# Side-chain requirements at a minibinder's interface with a tail assembly chaperone

A lone arginine stands out beside a strip of leucines and isoleucines on the largely helical site considered here. The target is a tail assembly chaperone from a viral metagenome, possibly a single domain of it, and the binder is a 93-residue minibinder.

Target sequence: MLKIDLDIELEPLLTVTLGGQEYVVTDIRPQDAMDMSQLTGSDIVKLQELLAKVTGAPAETVGALGLRKTRKLIDAILTAIEEEAKAEAEKAKKGQEVRE

Starting binder sequence: SEEEAREFARRKVDEAKEKIDAAEEKLEEKLEGNEELLEEVEEIADDAKESIEERQGFSPSVLPVLIAFQLAMTYLDMYFVALEAEYEAERRQ

Predicted starting complex, target first:
């Protein structure tokens, strides 16, 4: 009998400290990723709003970031996703052949 | 399949490069006559495209997310250049 428990806690992607508070990014909702992919290069306000959704931080807190810190936040999220994906790929490669 | 994943990745990478080229072209229209900032925008675009190209080995479930965040960072970098151009224009008035 197959059982799956989706109430398990996922390991965090990263933790972000903003304004003296910690915000944990664990999973990125498909809608937030889709919205991010549809941004244009001049919509900084929308970008910061999406970053607030991704981090769980208040929009006011993220909106108060200077541009350099906003870039650091984006880079940190990107790096965390990339590192997790690389780790998962390496685990699959070592654990079994990729062939079908 | 692996082949389907490779074809998907190439398509997404090509689409992202086209978006970067479009953003670069639009910004360069604002920078006419400013060779220093034009050079900076070209570097931003080239670096972004290289970074996206390097990621095409990622799975179809991950690659679009990586590309979205890379594009966001690239657009922000170009926004910095646009702000610099406006600041320089104000000082020359």
């Amino acid at each position: 009998m197959l059982k799956i428990d989706l109430d398990i806690e996922l390991e965090p992607l990263l933790t972000v400290t903003l304004g003296g508070q910690e915000y944990v990014v664990t999973d990125i909702r498909p809608q937030d990723a889709m919205d991010m992919s549809q941004l244009t290069g001049s919509d900084i306000v929308k970008l910061q709003e999406l970053l607030a959704k991704v981090t769980g931080a208040p929009a006011e807190t993220v909106g108060a970031l200077g541009l350099r810190k906003t870039r650091k936040l984006i880079d940190a999220i990107l790096t965390a996703i990339e590192e997790e994906a690389k780790a998962e790929a390496e685990k699959a490669k070592k654990g079994q052949e990729v062939r079908e | 399949s692996e082949e389907e994943a490779r074809e998907f990745a190439r398509r997404k990478v090509d689409e992202a490069k086209e978006k970067i080229d479009a953003a670069e072209e639009k910004l360069e229209e604002k920078l006419e006559g400013n060779e220093e900032l034009l050079e900076e925008v070209e570097e931003i675009a080239d670096d972004a495209k290289e970074s996206i190209e390097e990621r095409q080995g990622f799975s179809p479930s991950v690659l679009p997310v990586l590309i979205a965040f890379q594009l966001a960072m690239t657009y922000l970098d170009m926004y910095f250049v646009a702000l610099e151009a406006e600041y320089e224009a104000e000082r020359r008035q």

All structures are computed, and the effects on binding are predictions untested by experiment.

Binder helix 3 lies between the target's helical face from L67 to K86 and its segment from A33 to I44, with helix 2 and the adjoining loop adding contacts near target E82. Each mutant is made from, and compared with, the template, meaning the best design so far. Edits carry forward only when a mutant becomes the template.

## The helical face and the adjoining binder loop

The first mutant changes M to I at position 73, where the helix 3 methionine rests against target R71 and D75. Relative to the template, predicted binding is essentially unchanged. Isoleucine keeps both neighbors and adds target I74, suggesting that either hydrophobic shape serves.

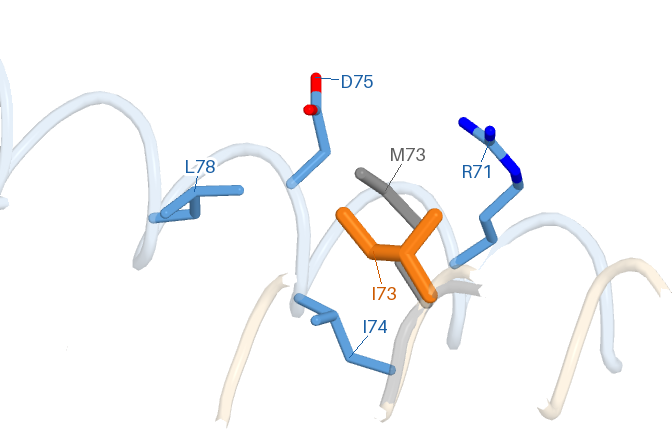
M to I at position 73 beside target R71, I74, D75 and L78, with the old side chain gray, the new one orange and target residues blue. In every panel, a dashed line is a polar contact in that particular model; some don't hold up in repeat predictions, and the text doesn't count them.

F to K at position 58 replaces a loop ring lying against target E82, A85 and K86. The predicted effect on binding is strongly detrimental. Lysine finds no stable contact despite the nearby glutamate, probably because it cannot replace the ring's broad nonpolar surface.

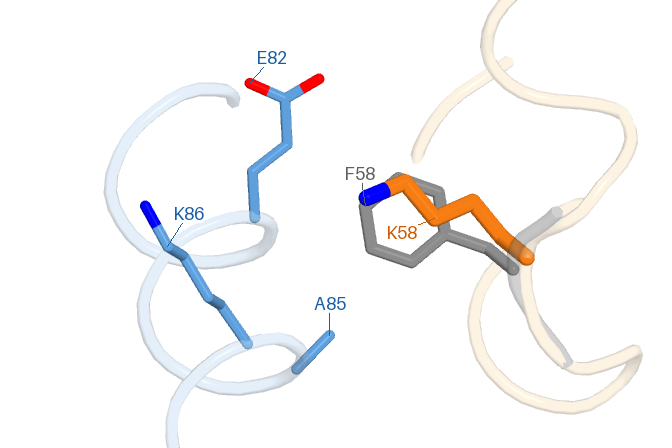
F to K at position 58, with target E82, A85 and K86.

The next mutant pairs L to F at position 66, which contacts target L78, I81 and E82, with L to D at position 83, which grazes target L67. Its modelled hold is neither firmer nor looser than the template's. F66 retains target L78 and I81, while D83 has no steady partner. Gains elsewhere, including a hydrogen bond from binder S59 to target E88, may offset the packing that is lost.

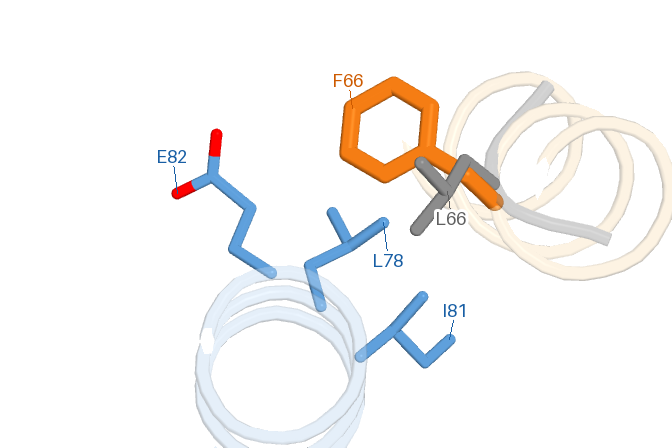
L to F at position 66, with target L78, I81 and E82.

F to Y at position 58 adds a hydroxyl to the ring facing target E82, A85 and K86. With this edit, the binder is predicted to bind about as tightly. Tyrosine loses target K86 but still lies against E82 and A85, and it hydrogen-bonds to E82. Set beside the lysine result, this suggests that the ring is what matters.

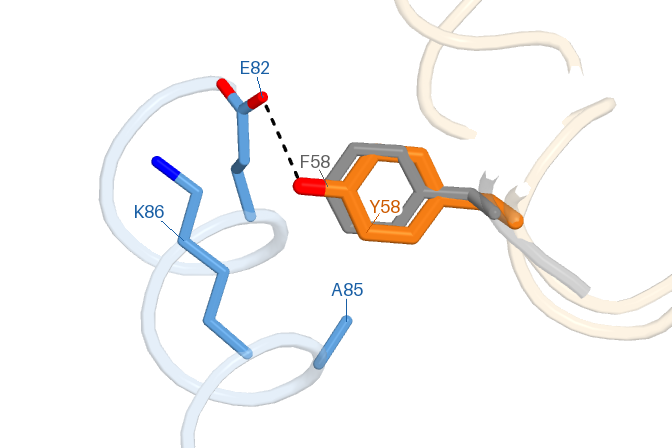
F to Y at position 58, with target E82, A85 and K86.

## The central groove and its rim

A to I at position 72 enlarges a helix 3 side chain that meets target M36 and I74. Predicted binding deteriorates sharply. Isoleucine contacts target L39 and L47 instead, and binder F69, L76 and Y79 all lose some packing, as though the added bulk displaces the helix.

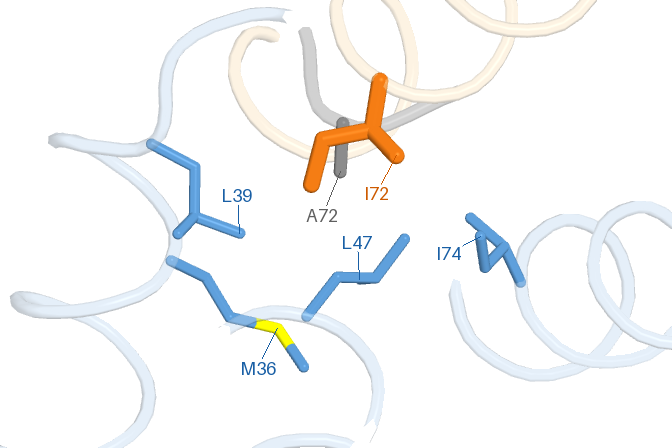
A to I at position 72, with target M36, L39, L47 and I74.

K to Y at position 19, a helix 1 residue brushing target S37, accompanies F to M at position 69, whose ring sits among target I28, M36, I74, I77, L78 and I81. The computed effect on binding is detrimental. Y19 reaches target T40, but M69 loses target I28 and I81. Poorer filling of this hydrophobic pocket is a plausible cause, although neither edit is tested alone.

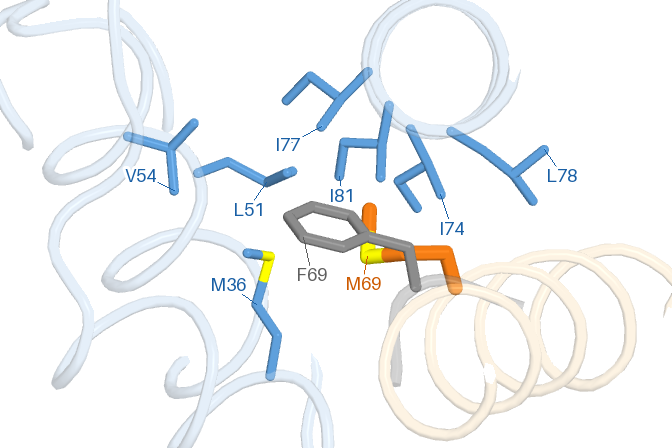
F to M at position 69, with target residues including M36, I74, I77, L78 and I81.

R to F at position 55 replaces a helix 2 arginine that touches target L78 and forms a salt bridge with E82, while V to R at position 65 replaces a valine against target A33. The mutant's predicted hold is comparable to the template's. Both new side chains make only glancing contacts. Fresh packing by binder F69, Q70 and Y75 may compensate for the missing salt bridge.

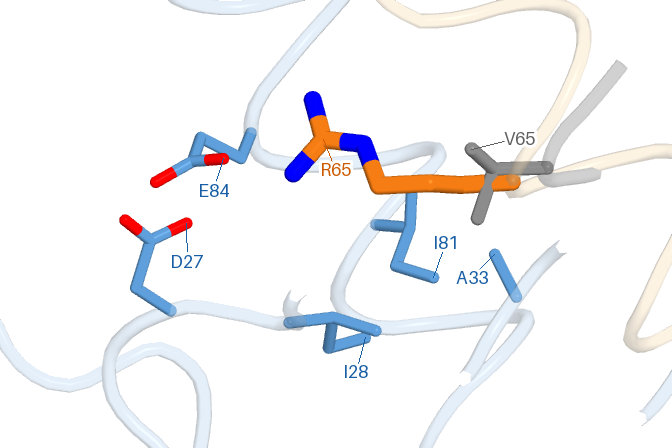
V to R at position 65, with target D27, I28, A33, I81 and E84.

A to L at position 68 extends a methyl group set against target M36 and S37. The binder is expected to bind far less tightly. Leucine contacts target M36 and L50, while binder F69 loses M36, which suggests that the larger residue crowds its neighbor in a close-fitting stretch.

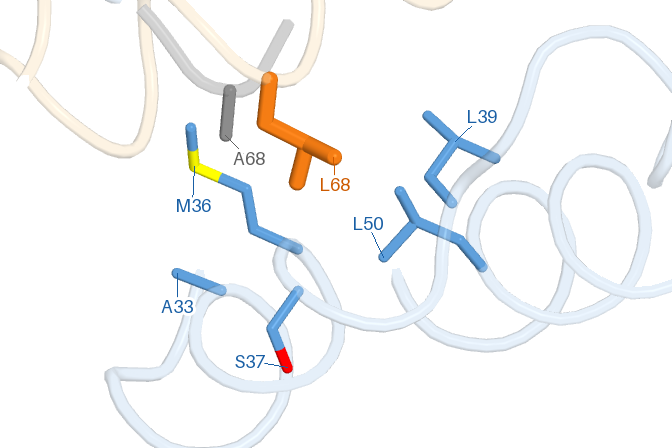
A to L at position 68, with target A33, M36, S37, L39 and L50.

## The target's G41 loop, R71 and neighboring surfaces

Two adjacent helix 3 edits come together: Y to D at position 75, which lies on target T40 and G41, and L to V at position 76, which meets target I44, T70 and R71. Predicted binding improves, and this mutant becomes the template. Binder D75 keeps only target G41, and V76 touches target L67. These sparser contacts do not explain the gain. Smaller residues may let the helix settle more easily, but neither edit can be credited from this comparison.

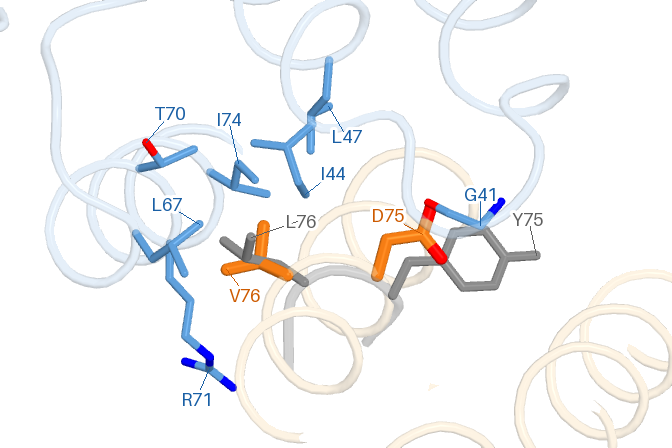
Y to D at position 75 and L to V at position 76, with target residues including G41, I44, L67, T70 and R71.

F to V at position 69 shrinks the residue in the pocket around target M36 and I74, and D to S at position 77 removes the charge paired with target R71. The predicted effect is severely detrimental. The binder can no longer be placed reliably, so its contacts cannot be read. An underfilled pocket, the lost salt bridge or both could be responsible.

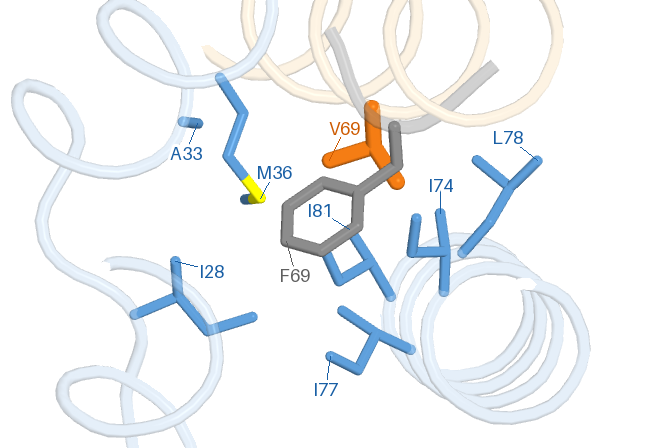
F to V at position 69, with target residues including I28, M36, I74, L78 and I81.

A to E at position 23, a helix 1 site with no stable target contact, is combined with F to M at position 80, which leans on target L67. The modelled hold is firmer, and both edits enter the template. E23 just reaches target G41, while M80 keeps target L67. A longer reach toward the loop or a more adaptable side chain at 80 might help, but their contributions are not separated.

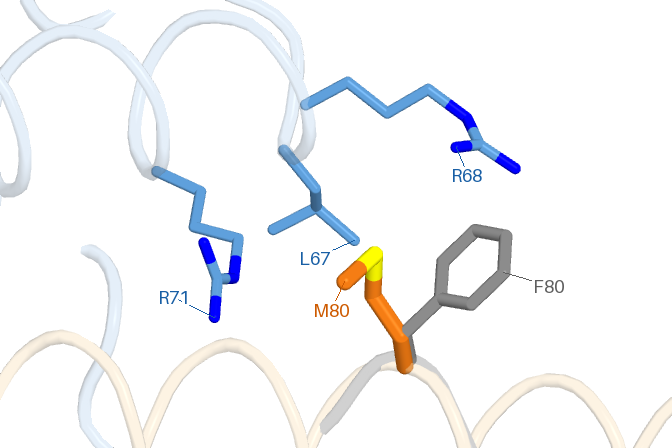
F to M at position 80, with target L67, R68 and R71.

D to S at position 77 now appears alone, replacing the aspartate that forms a salt bridge with target R71. The binder is predicted to bind about as tightly as before. Serine hydrogen-bonds to the same arginine, so a neutral polar partner seems sufficient. This points to valine at 69 as the likelier cause of the earlier loss, although the template has since changed.

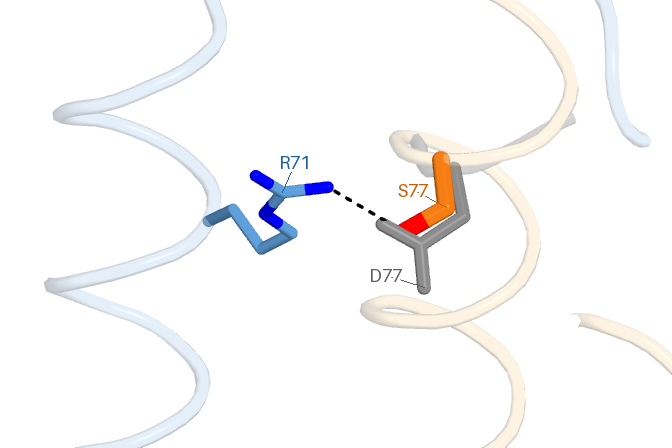
D to S at position 77, with target R71.

F to N at position 58 replaces the ring on target E82, A85 and K86, while V to F at position 76 enlarges the residue beside target L67. Computed binding deteriorates greatly. N58 has no lasting contact, whereas F76 spreads across target I44, L47, L67, T70 and R71, and binder D75 loses target G41. The loss at 58 echoes the lysine mutant, though crowding at 76 may contribute.

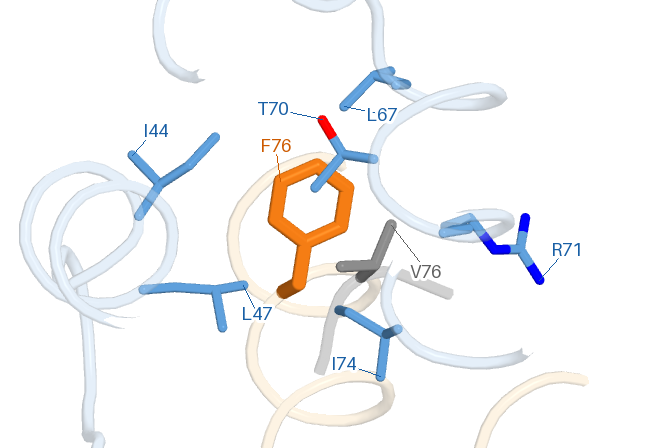
V to F at position 76, with target I44, L47, L67, T70, R71 and I74.

D to Y at position 75 restores the original residue where aspartate touches target G41. The predicted effect is roughly neutral. Tyrosine covers target L39, T40 and G41, while some packing elsewhere on helix 3 disappears. Aspartate thus seems dispensable, hinting that valine at 76 mattered more in their joint gain.

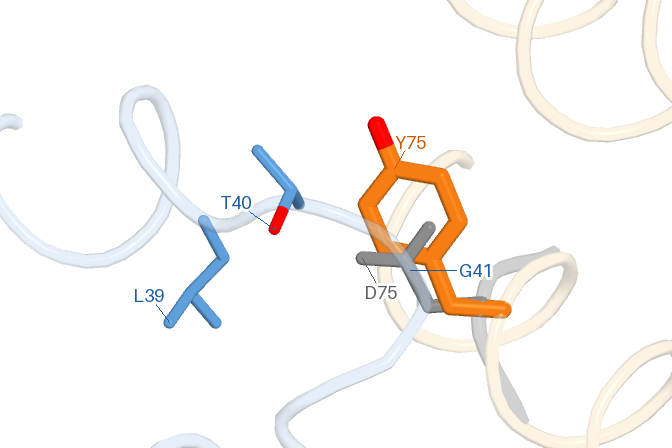
D to Y at position 75, with target L39, T40 and G41.

## The flanks of binder helix 3

L to M at position 66, against target L78, I81 and E82, is paired with A to N at position 68, against target S37. The mutant's predicted hold is much looser than the template's. M66 preserves the leucine's contacts, and N68 keeps target S37 while hydrogen-bonding to the backbone of target A33. However, binder K19 loses its hydrogen bond to the backbone of target S37, and V65 leaves target A33. Excess size at 68 is the likelier cause, given the leucine result there.

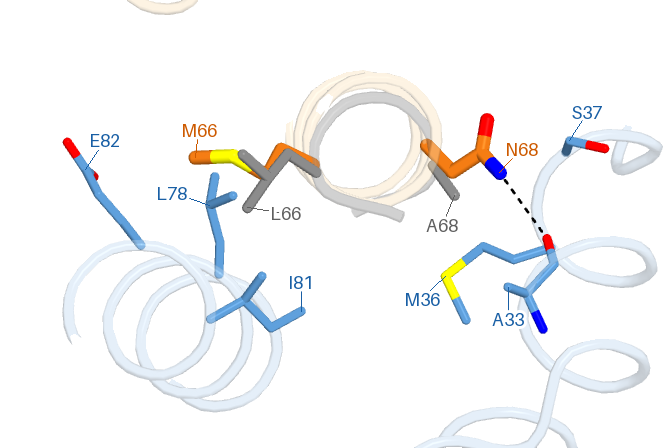
L to M at position 66 and A to N at position 68, with target A33, M36, S37, L78, I81 and E82.

L to Y at position 83 alters a residue that only skims target L67. The binder is expected to bind about as tightly. Tyrosine, like aspartate earlier, makes no steady contact, consistent with a position at the margin of the interface.

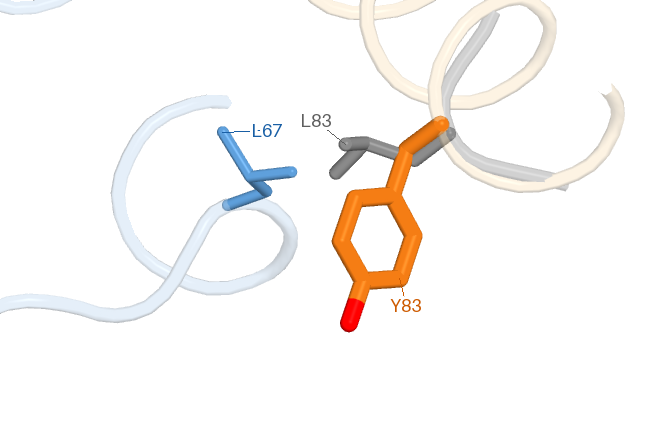
L to Y at position 83, with target L67.

V to I at position 65 adds one carbon to the side chain facing target A33. Predicted binding improves, and the edit joins the template. Isoleucine touches target I28 as well as A33, while binder F69, E23 and L71 gain contacts with target I28, T40 and S37, respectively. A modest nonpolar extension probably fills space along the rim where arginine made only light contact.

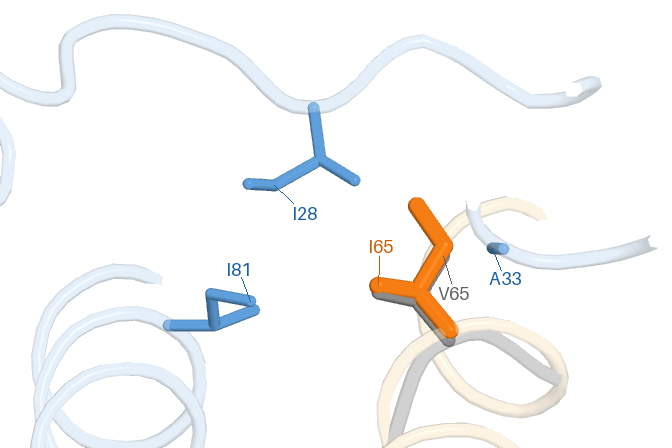
V to I at position 65, with target I28, A33 and I81.

A to E at position 68, now against target A33 and S37, comes with D to H at position 75, against target T40 and G41. The modelled effect on binding is strongly detrimental. E68 contacts target M34 and hydrogen-bonds to S37, and H75 bonds to the backbone of target G41, yet binder K19, E23 and I65 all lose contacts. The edits are not separated, but new hydrogen bonds again seem unable to pay for bulk at 68.

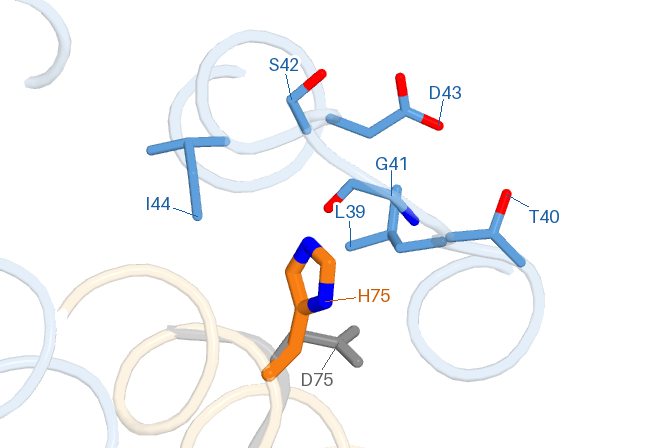
D to H at position 75, with target residues L39 through I44.

D to L at position 75, beside target T40 and G41, is combined with Y to A at position 79, whose ring meets target G41, I44 and L67. The predicted hold is neither firmer nor looser. L75 rests on target L39 and T40, and A79 keeps only target I44. The ring may be dispensable, or its loss may be offset by gains such as a hydrogen bond from binder E23 to the backbone of target G41.

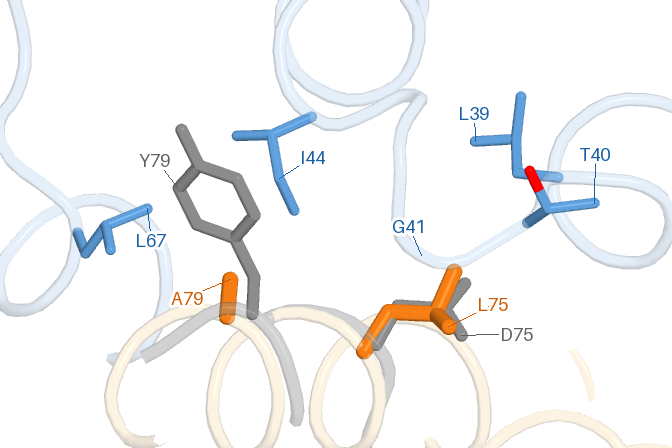
D to L at position 75 and Y to A at position 79, with target L39, T40, G41, I44 and L67.

## The interface as a whole

The best design carries A to E at position 23, V to I at 65, Y to D at 75, L to V at 76 and F to M at 80. It is predicted to bind far better than the starting design, and its interface is modelled with confidence.

Final binder sequence: SEEEAREFARRKVDEAKEKIDAEEEKLEEKLEGNEELLEEVEEIADDAKESIEERQGFSPSVLPILIAFQLAMTDVDMYMVALEAEYEAERRQ

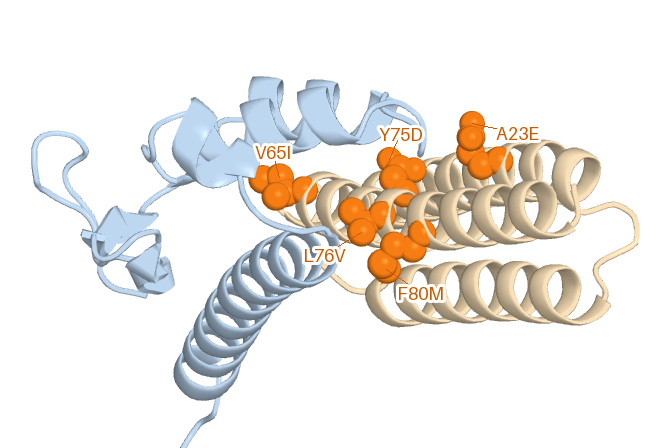
The final complex, with the target pale blue, the binder pale orange and side chains that differ from the start as orange spheres.

The predictions favor a binder with two aromatic anchors: phenylalanine or tyrosine at 58 against target E82 and A85, and, on the evidence of paired edits, phenylalanine at 69 in the pocket around target M36, I74 and L78. They favor alanine at 68 and 72, where helix 3 appears to fit closely, and isoleucine at 65 beside target I28. Valine at 76, glutamate at 23 and methionine at 80 belong to favorable combinations, although none is tested alone.

Binder positions 75 and 83 accept varied side chains, 73 accepts methionine or isoleucine, and 77 can meet target R71 with either aspartate or serine. The changes to avoid, according to the models, are removing the ring at 58 or 69 and enlarging the alanine at 68 or 72, even when the larger side chain offers new contacts.